The target is a DUF3237 domain-containing protein from Eubacteriales, possibly one domain of a longer chain. The binding site runs along an exposed edge of its β-sheet and takes in neighboring loops and helices. All structures and outcomes described here are model predictions, and none comes from an experiment.

Target sequence: MRRRARRRYTETVQNQSGGDSAVFPQQQTKEALSVQEVLTIWVDLADTYEVQGASGMARLLPFTGRAEGPDFTGVILPGGVDTQRRAPGGCLHLSARYMLEGTDSSGAACRIFVENNAVTDADGKFRKTQPAILTDSPVLAWLESARLEGTLTSREKGVVIRIFARPQP

Starting binder, a 73-residue minibinder: MKYTLDEAIMKVLNGKLTNEEFIEFLREFVRETPEAKVDVEKEEDYYILIIEYGGKKYKFAVSEESLEIVLSD

In silico complex, binder last:
């Protein structure tokens, strides 16, 4: 019976070897929800630049990488960067901005701009993020008004960002 | 089946299906669509359900309870 093969699926445990996550705070994890992942983004960190001033710290984390989703495949264009700021005694603020370029599921070339901001809590962890997306793809245009949620998982060369669409309230 | 997979996804995202109704739709879809390849990846405290169908790879973040429902016979 053809359905027997589907009942023998393999469960893959994603073992995350300790990546270089010294500059990324731990994400708070909560219950998983039934949402669609619209983009998986493999971020490769480059050099990190940091300055400590009297009024706080700033850090720039340039990155490259690639992305995939059910309706997109592409790469991160040059200029992708996470900007991190912390006032004395304050929480860490993160702002990542990047442009993806690739092909949507219609076969058309397109770009996806992503902005993702976070603030850590007192324990140095952050809540799930609410990324914003702009795109010139008609196939992906619904992402501009979708309720998006981002998660972050460490990897050897950087991080994996997963962006999910959630039901509207 | 009442909807295509793409239709059901948009309906749940637009509040036209509850999460519970969508999980039951996925259970029915997996049962009735032998050509769909189903895989699972575990994250720290949730699962990613992967369905390859129609040349697309769909990924859903689900609880263990929801995953057990989808994969039940």
């Amino acid at each position: 019976m053809r359905r027997r093969a589907r009942r023998r699926y393999t469960e893959t445990v994603q073992n995350q070897s300790g990546g270089d996550s010294a500059v990324f705070p731990q994400q708070q994890t909560k219950e998983a929800l039934s949402v669609q992942e619209v983009l998986t983004i493999w971020v490769d960190l480059a050099d990190t630049y940091e300055v400590q001033g009297a009024s706080g710290m700033a850090r720039l984390l340039p990155f490259t990488g690639r992305a995939e989703g059910p309706d997109f495949t592409g790469v991160i264009l040059p200029g992708g960067v996470d900007t991190q700021r912390r006032a004395p005694g304050g929480c860490l603020h993160l702002s990542a901005r990047y442009m993806l370029e690739g092909t949507d599921s219609s076969g058309a070339a397109c770009r996806i701009f992503v902005e993702n901001n976070a603030v850590t809590d007192a324990d140095g962890k952050f809540r799930k993020t609410q990324p914003a997306i702009l795109t010139d793809s008609p196939v992906l245009a619904w992402l501009e008004s979708a309720r998006l949620e981002g998660t972050l998982t460490s990897r050897e060369k950087g991080v994996v960002i997963r962006i999910f669409a959630r039901p509207q309230p | 089946m009442k909807y295509t997979l793409d239709e059901a996804i948009m309906k749940v995202l637009n509040g036209k299906l509850t999460n519970e109704e969508f999980i039951e739709f996925l259970r029915e879809f997996v049962r009735e669509t032998p050509e769909a390849k189903v895989d699972v990846e575990k994250e720290e405290d949730y699962y990613i359900l992967i369905i390859e169908y129609g040349g697309k790879k769909y990924k859903f973040a689900v609880s263990e309870e929801s995953l057990e429902i989808v994969l039940s016979d």

The binder's third strand pairs with the target's edge through backbone hydrogen bonds to V35 and E37, while its first helix lies against target Q36, W142 and A165. Each trial mutates the parent, the best design so far, and is compared with it.

## Trial 1: A36V/V40S/F60P

Binder A36, in a loop, has no lasting target contact. V40 on the first strand rests on target Y9, and F60 on the third against target Q36. The predicted effect is strongly negative, and the model cannot place the variant reliably. Proline lacks an amide hydrogen and restricts the backbone, so it may distort the pairing strand, though the other mutations could contribute.

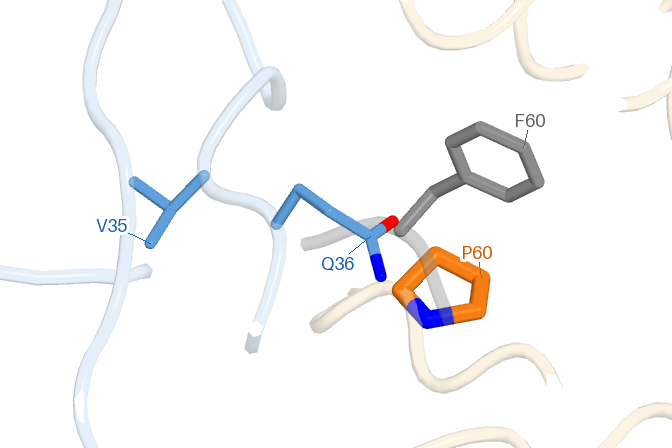
F60P near target V35 and Q36, with the old side chain gray, the new one orange and target residues blue. In every panel, a dashed line is a polar contact in that particular model; the discussion ignores those that don't recur across predictions.

## Trial 2: P34E/K42N/F60K

The binder's loop residue P34 makes no regular contact, K42 shares a backbone hydrogen bond with target T12, and F60 meets target Q36. This variant is inferior by the score, and its placement is uncertain. Both replacements of F60 remove an aromatic ring that may support the interface, but neither is tested alone.

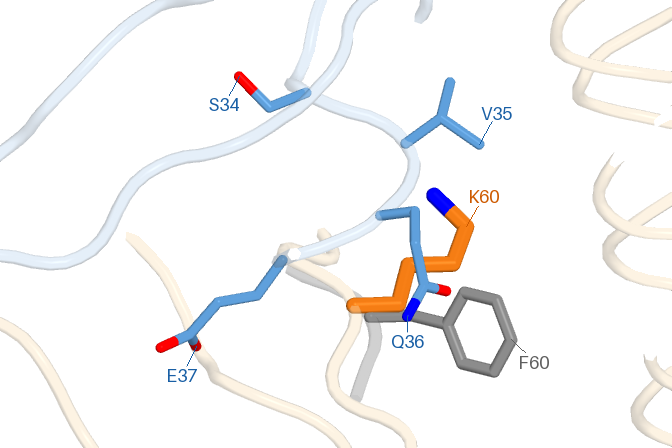
F60K beside target S34, V35, Q36 and E37.

## Trial 3: E41R/D73R

Two binder acids become arginines: first-strand E41, which grazes target R162, and terminal D73, which has no stable partner. The predicted effect is negative. The binder shifts, and R73 still finds no partner. R41 now sits near target R162, so repulsion between positive charges is a plausible cause.

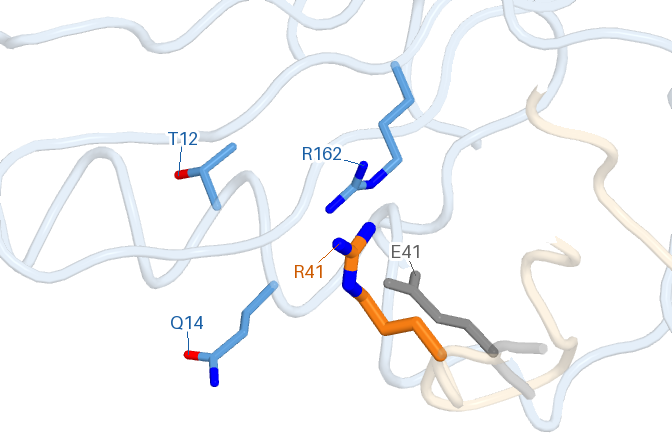
E41R with target T12, Q14 and R162.

## Trial 4: Y46F/A61R/L71V

Binder Y46, in a loop, and A61, on the pairing strand, both touch target F164, and A61 also makes the backbone bond to target V35. L71 in the third helix has no consistent contact. By the score the variant is far inferior, with no dependable pose. Arginine may be too bulky where the strands meet, although the two milder substitutions cannot be excluded.

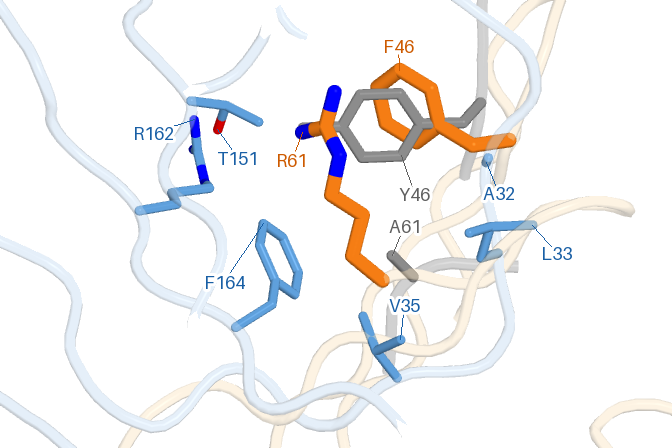
A61R and Y46F overlaid on the parent's pose, near target V35, R162 and F164.

## Trial 5: M10R/V40A

M10 in the binder's first helix leans on target W142, and V40 on target Y9. The score is essentially unchanged, and the parent stays. R10 holds no lasting contact, and A40 only brushes target Y9 and T10. Neither original contact seems essential in this pose.

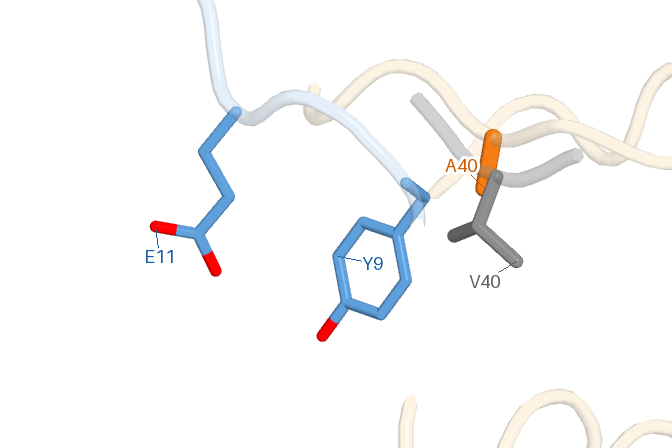
V40A next to target Y9 and E11.

## Trial 6: D45L/K56F/V62I

Binder loop residue D45 has no regular partner. On the third strand, K56 forms a salt bridge with target D71, and V62 skims target L33. A large negative effect is predicted, and no trustworthy pose emerges. Phenylalanine cannot keep the salt bridge, which may matter, as may trading two charged side chains for greasy ones.

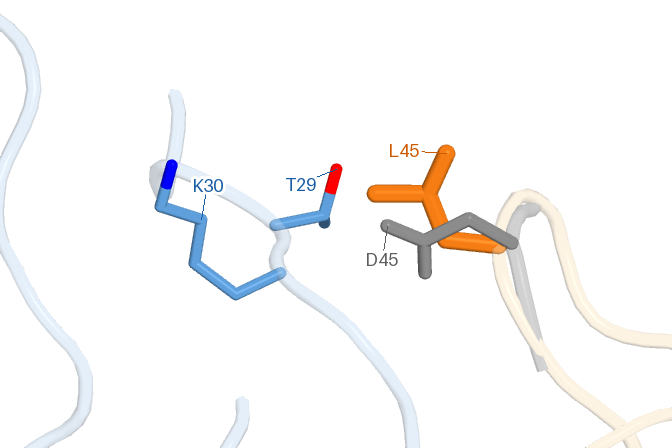
D45L superimposed on the parent's pose, near target T29 and K30.

## Trial 7: K59F/A61K

Both binder residues hydrogen-bond to the target's strand: K59 to E37, against which it also packs, and A61 to V35, while touching F164. The variant is inferior by the score. F59 keeps the old contacts. K61 lies against target V35 and F164 and forms a salt bridge with target E149, but its backbone bond moves to target S34. As the binder shifts, its N19 and I23 reach target L33, and its E43 loses a salt bridge to target R162. The added contacts may not repay the disturbed strand pairing.

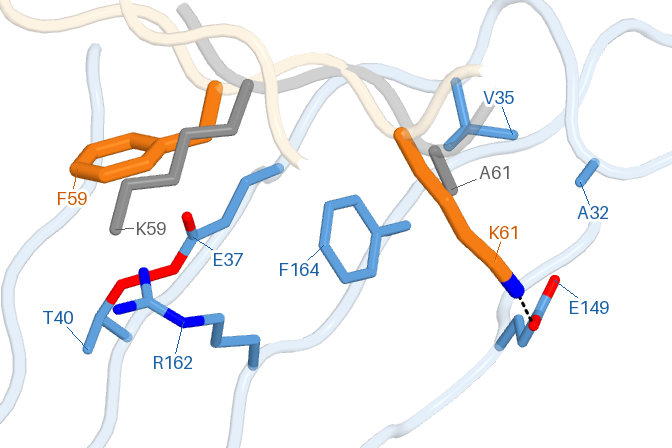
A61K and K59F among target V35, E37, E149, R162 and F164.

## Trial 8: V12F/A61G

V12 in the binder's first helix only grazes target P167, while A61 touches target F164 and bonds to target V35. The predicted effect is strongly positive, and this variant becomes the parent.

F12 packs against target S34 and P167, and G61 keeps the backbone bond while giving up the F164 contact. In the shifted pose, binder N19 on the second helix rests on target L33 and hydrogen-bonds to target S34. Binder I9 leaves target Q36, and L13 leaves target R166. The ring probably fills unused space while glycine lets the binder settle closer, but their contributions cannot be separated.

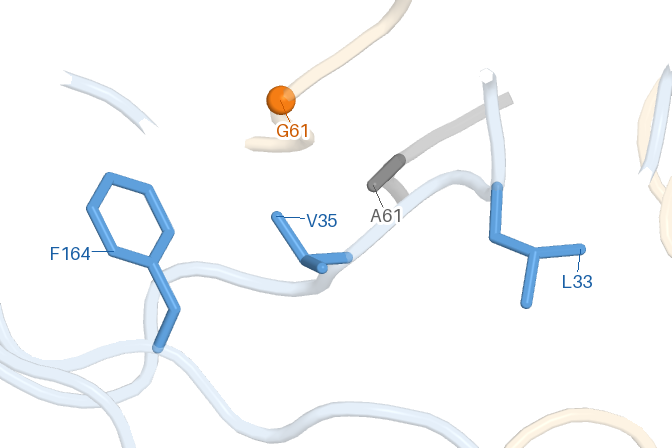
A61G with target L33, V35 and F164.

## Trial 9: L13F/E65P/S66A

Binder L13, in the first helix, sits against target W142 and A165 and makes a backbone bond to target Q168. In the third helix, E65 has no stable contact and S66 brushes target A32 and S34. The result is far inferior by the score.

F13 keeps A165 and Q168 but trades W142 for target V35, Q36, R166 and P167. P65 meets target K30, and A66 target A32. The shifted binder gains other contacts, including a salt bridge from its D39 to target R8, but N19 loses a hydrogen bond to target S34. The ring may fit poorly, or proline may strain the helix.

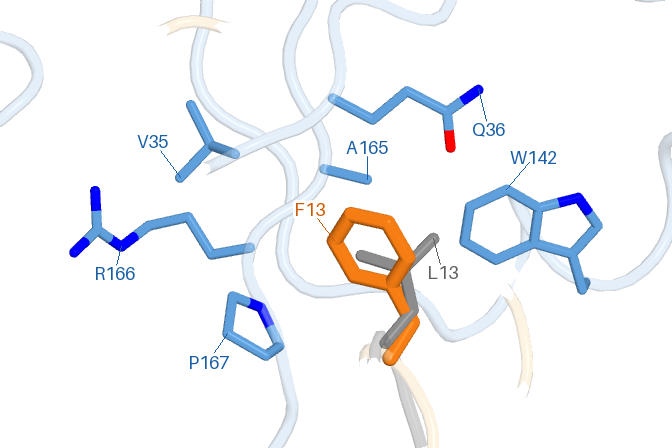
L13F near target Q36, W142, A165 and P167, with the old binder laid onto the new pose.

## Trial 10: V40A/E64K

In this parent, neither V40 nor third-helix E64 holds a lasting target contact. The predicted effect is neutral, so neither mutation is kept. The replacements find no partners either, which may explain the tie. The pose moves, bringing binder L13 onto target Q36 and taking M10 off target W142.

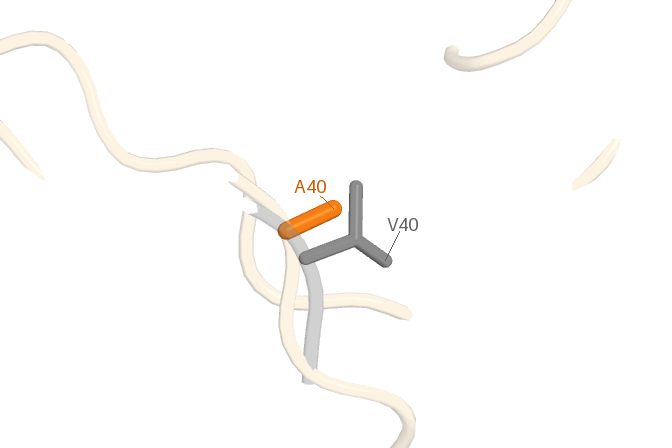
V40A, with no target residue near enough to draw.

## Trial 11: T33N/K37E/V40A

Binder T33, in a loop, and K37 and V40, on the first strand, all lack regular target contacts. The variant is superior by the score, and all three mutations carry forward. The binder shifts and A40 packs on target Y9, while N33 and E37 remain without partners. V40A has appeared in two neutral trials, so that contact is an incomplete explanation. Swapping lysine for glutamate might suit the target's arginine-rich N-terminus, though no salt bridge supports this.

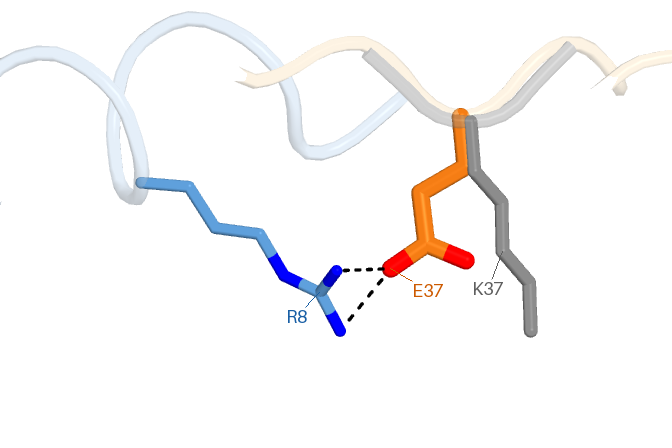
K37E and target R8, with the old binder laid onto the new pose.

## Trial 12: L13Y/I23V/L71S

Binder L13 lies against target W142 and A165, second-helix I23 skims target S34, and L71 now rests on target Y9. The predicted effect is sharply negative, and the pose becomes unreliable. A second aromatic at position 13 again suggests a poor fit, but serine at 71 also removes a hydrophobic contact.

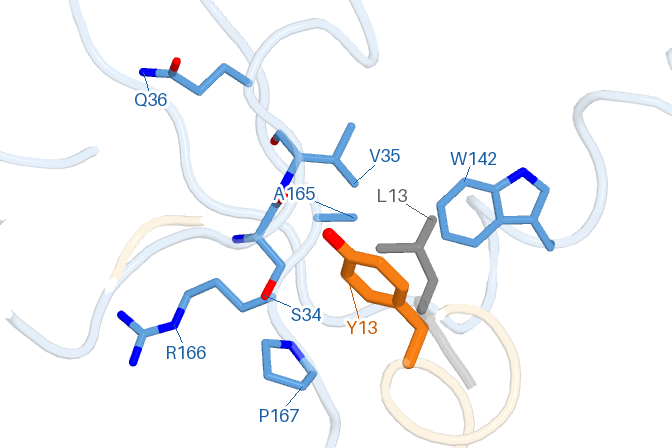
L13Y among target Q36, W142, A165, R166 and P167.

## Trial 13: M10V/N19Y/K57W

Binder M10 touches target W142, and third-strand K57 grazes target G69 and P70. N19 rests on target L33 and hydrogen-bonds to the backbone of target A32 and S34, with a further bond to S34. By the score, the variant is greatly inferior. The binder shifts, V10 loses contact and W57 only brushes target P70. Y19 lies against target K30 and S34 without the hydrogen bonds. Their loss is a likely cause, since asparagine's compact amide suits exposed backbone.

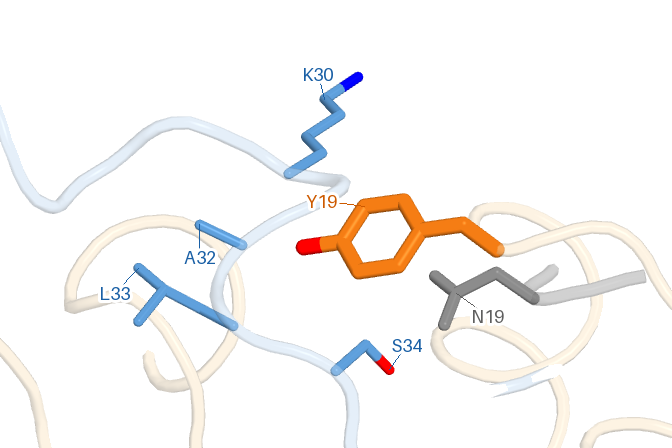
N19Y beside target K30, A32, L33 and S34.

## Trial 14: F12N/N19S/A40L

Binder F12 covers target S34 and P167, N19 bonds to the target's A32–S34 loop, and A40 meets target Y9. The predicted effect is large and negative. In a shifted pose, N12 retains only P167, S19 retains only L33, and L40 stays on Y9, which gains a hydrogen bond from binder E68. Serine is probably too short to replace the amide, and losing the ring may further loosen the hold around target S34.

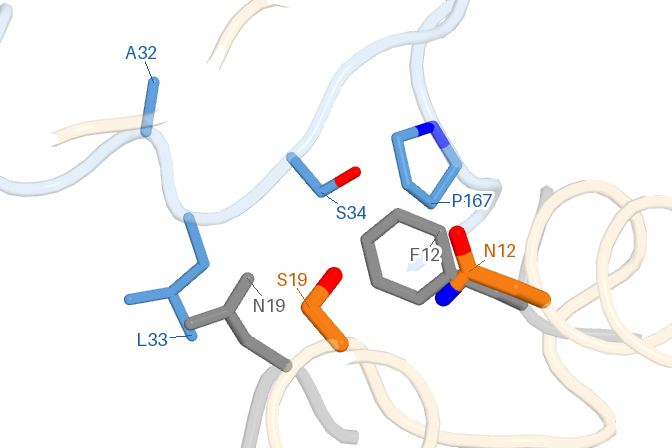
N19S and F12N with target A32, L33, S34 and P167.

## Trial 15: D45K/I48M

Binder D45 brushes target F24 and Q26, and I48 on the second strand packs against target F164. This pair is inferior by the score. M48 keeps its contact and K45 has none, but binder E43 loses its salt bridge to target R162, and Y46 leaves target F164. Reversing a charge may unsettle the loop carrying both residues, though methionine could also alter the packing.

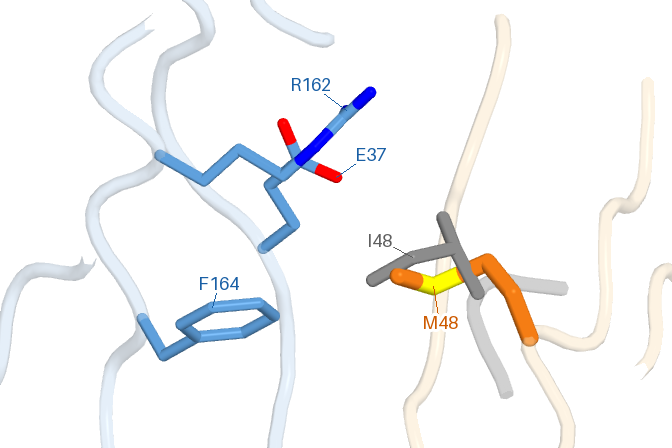
I48M near target E37, R162 and F164.

## Trial 16: V30T/P34V/E43W

V30 in the binder's second helix touches target R3, P34 grazes target M1 and R3, and E43 pairs with target R162. A strongly negative effect is predicted. T30 only skims target R2, V34 meets target M1 and R2, and W43 lies on target T12 and R162. The shift moves binder K59 away from the like charge of R162 but also takes Y46 off target F164. Tryptophan's packing seems a poor substitute for the salt bridge.

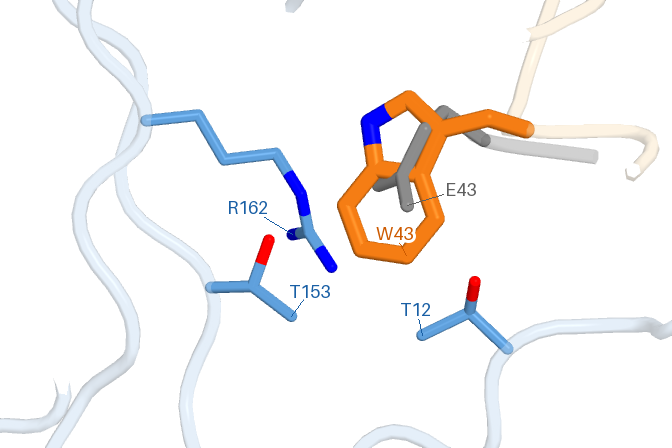
E43W with target T12, T153 and R162.

## Trial 17: L13T/K42G

Binder L13 fits against target W142 and A165, whereas K42 has no persistent contact in this parent. The variant proves far inferior by the score and cannot be placed with confidence. Threonine offers less hydrophobic surface and is less suited to a helix, while glycine may weaken the first strand.

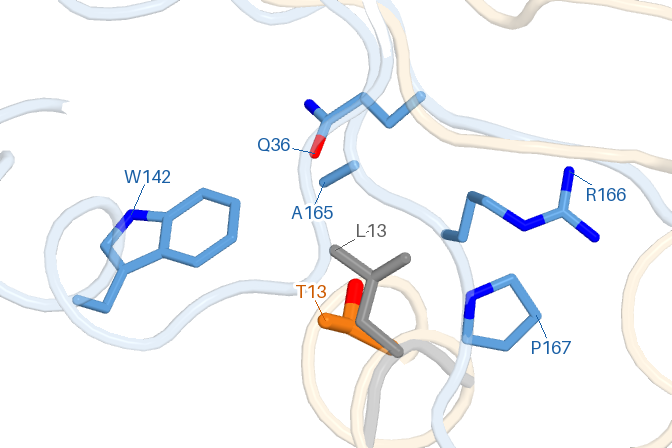
L13T overlaid on the parent's pose, near target W142, A165 and P167.

## Trial 18: K42S/K57M

Binder K42 lacks a lasting partner, and K57 just reaches target G69 and P70. The predicted effect is strongly negative, with no reliable pose. Such sparse contacts do not explain the result; the lysines may matter to the binder's own fold or charge balance.

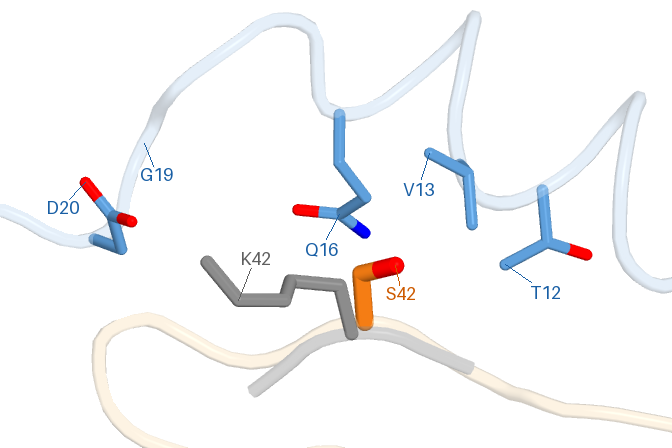
K42S superimposed on the parent's pose, near target T12, V13 and Q16.

## What the target wants

The best design is that of trial 11, carrying V12F/T33N/K37E/V40A/A61G. It is far superior to the start by the score, and its interface is predicted with confidence.

Final sequence: MKYTLDEAIMKFLNGKLTNEEFIEFLREFVRENPEAEVDAEKEEDYYILIIEYGGKKYKFGVSEESLEIVLSD

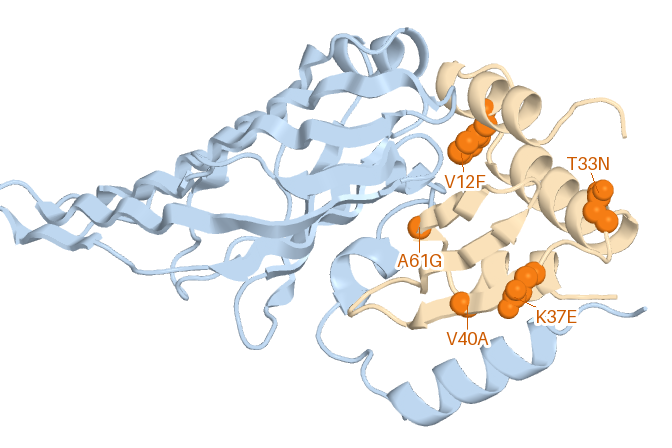
The final complex, with the target pale blue, the binder pale orange and side chains that differ from the start as orange spheres.

The predictions favor a binder strand paired with target V35 and E37, with glycine at 61, phenylalanine at 60 against target Q36, and lysine at 59. Beside it, they favor an aromatic at binder position 12 over target S34 and P167, leucine at 13 against target W142 and A165, and asparagine at 19 bonding to the target's A32–S34 loop. The best design also keeps binder Y46 and I48 on target F164, A40 and L71 on target Y9, and two salt bridges, binder E43 to target R162 and binder K56 to target D71.

The predictions disfavor proline in the pairing strand, long basic side chains at 61, aromatics or threonine at 13, and added positive charge near target R162. Every variant replacing binder K42 or K57 also fares worse, despite their sparse contacts. Because each trial combines mutations, these preferences for single positions remain inferences.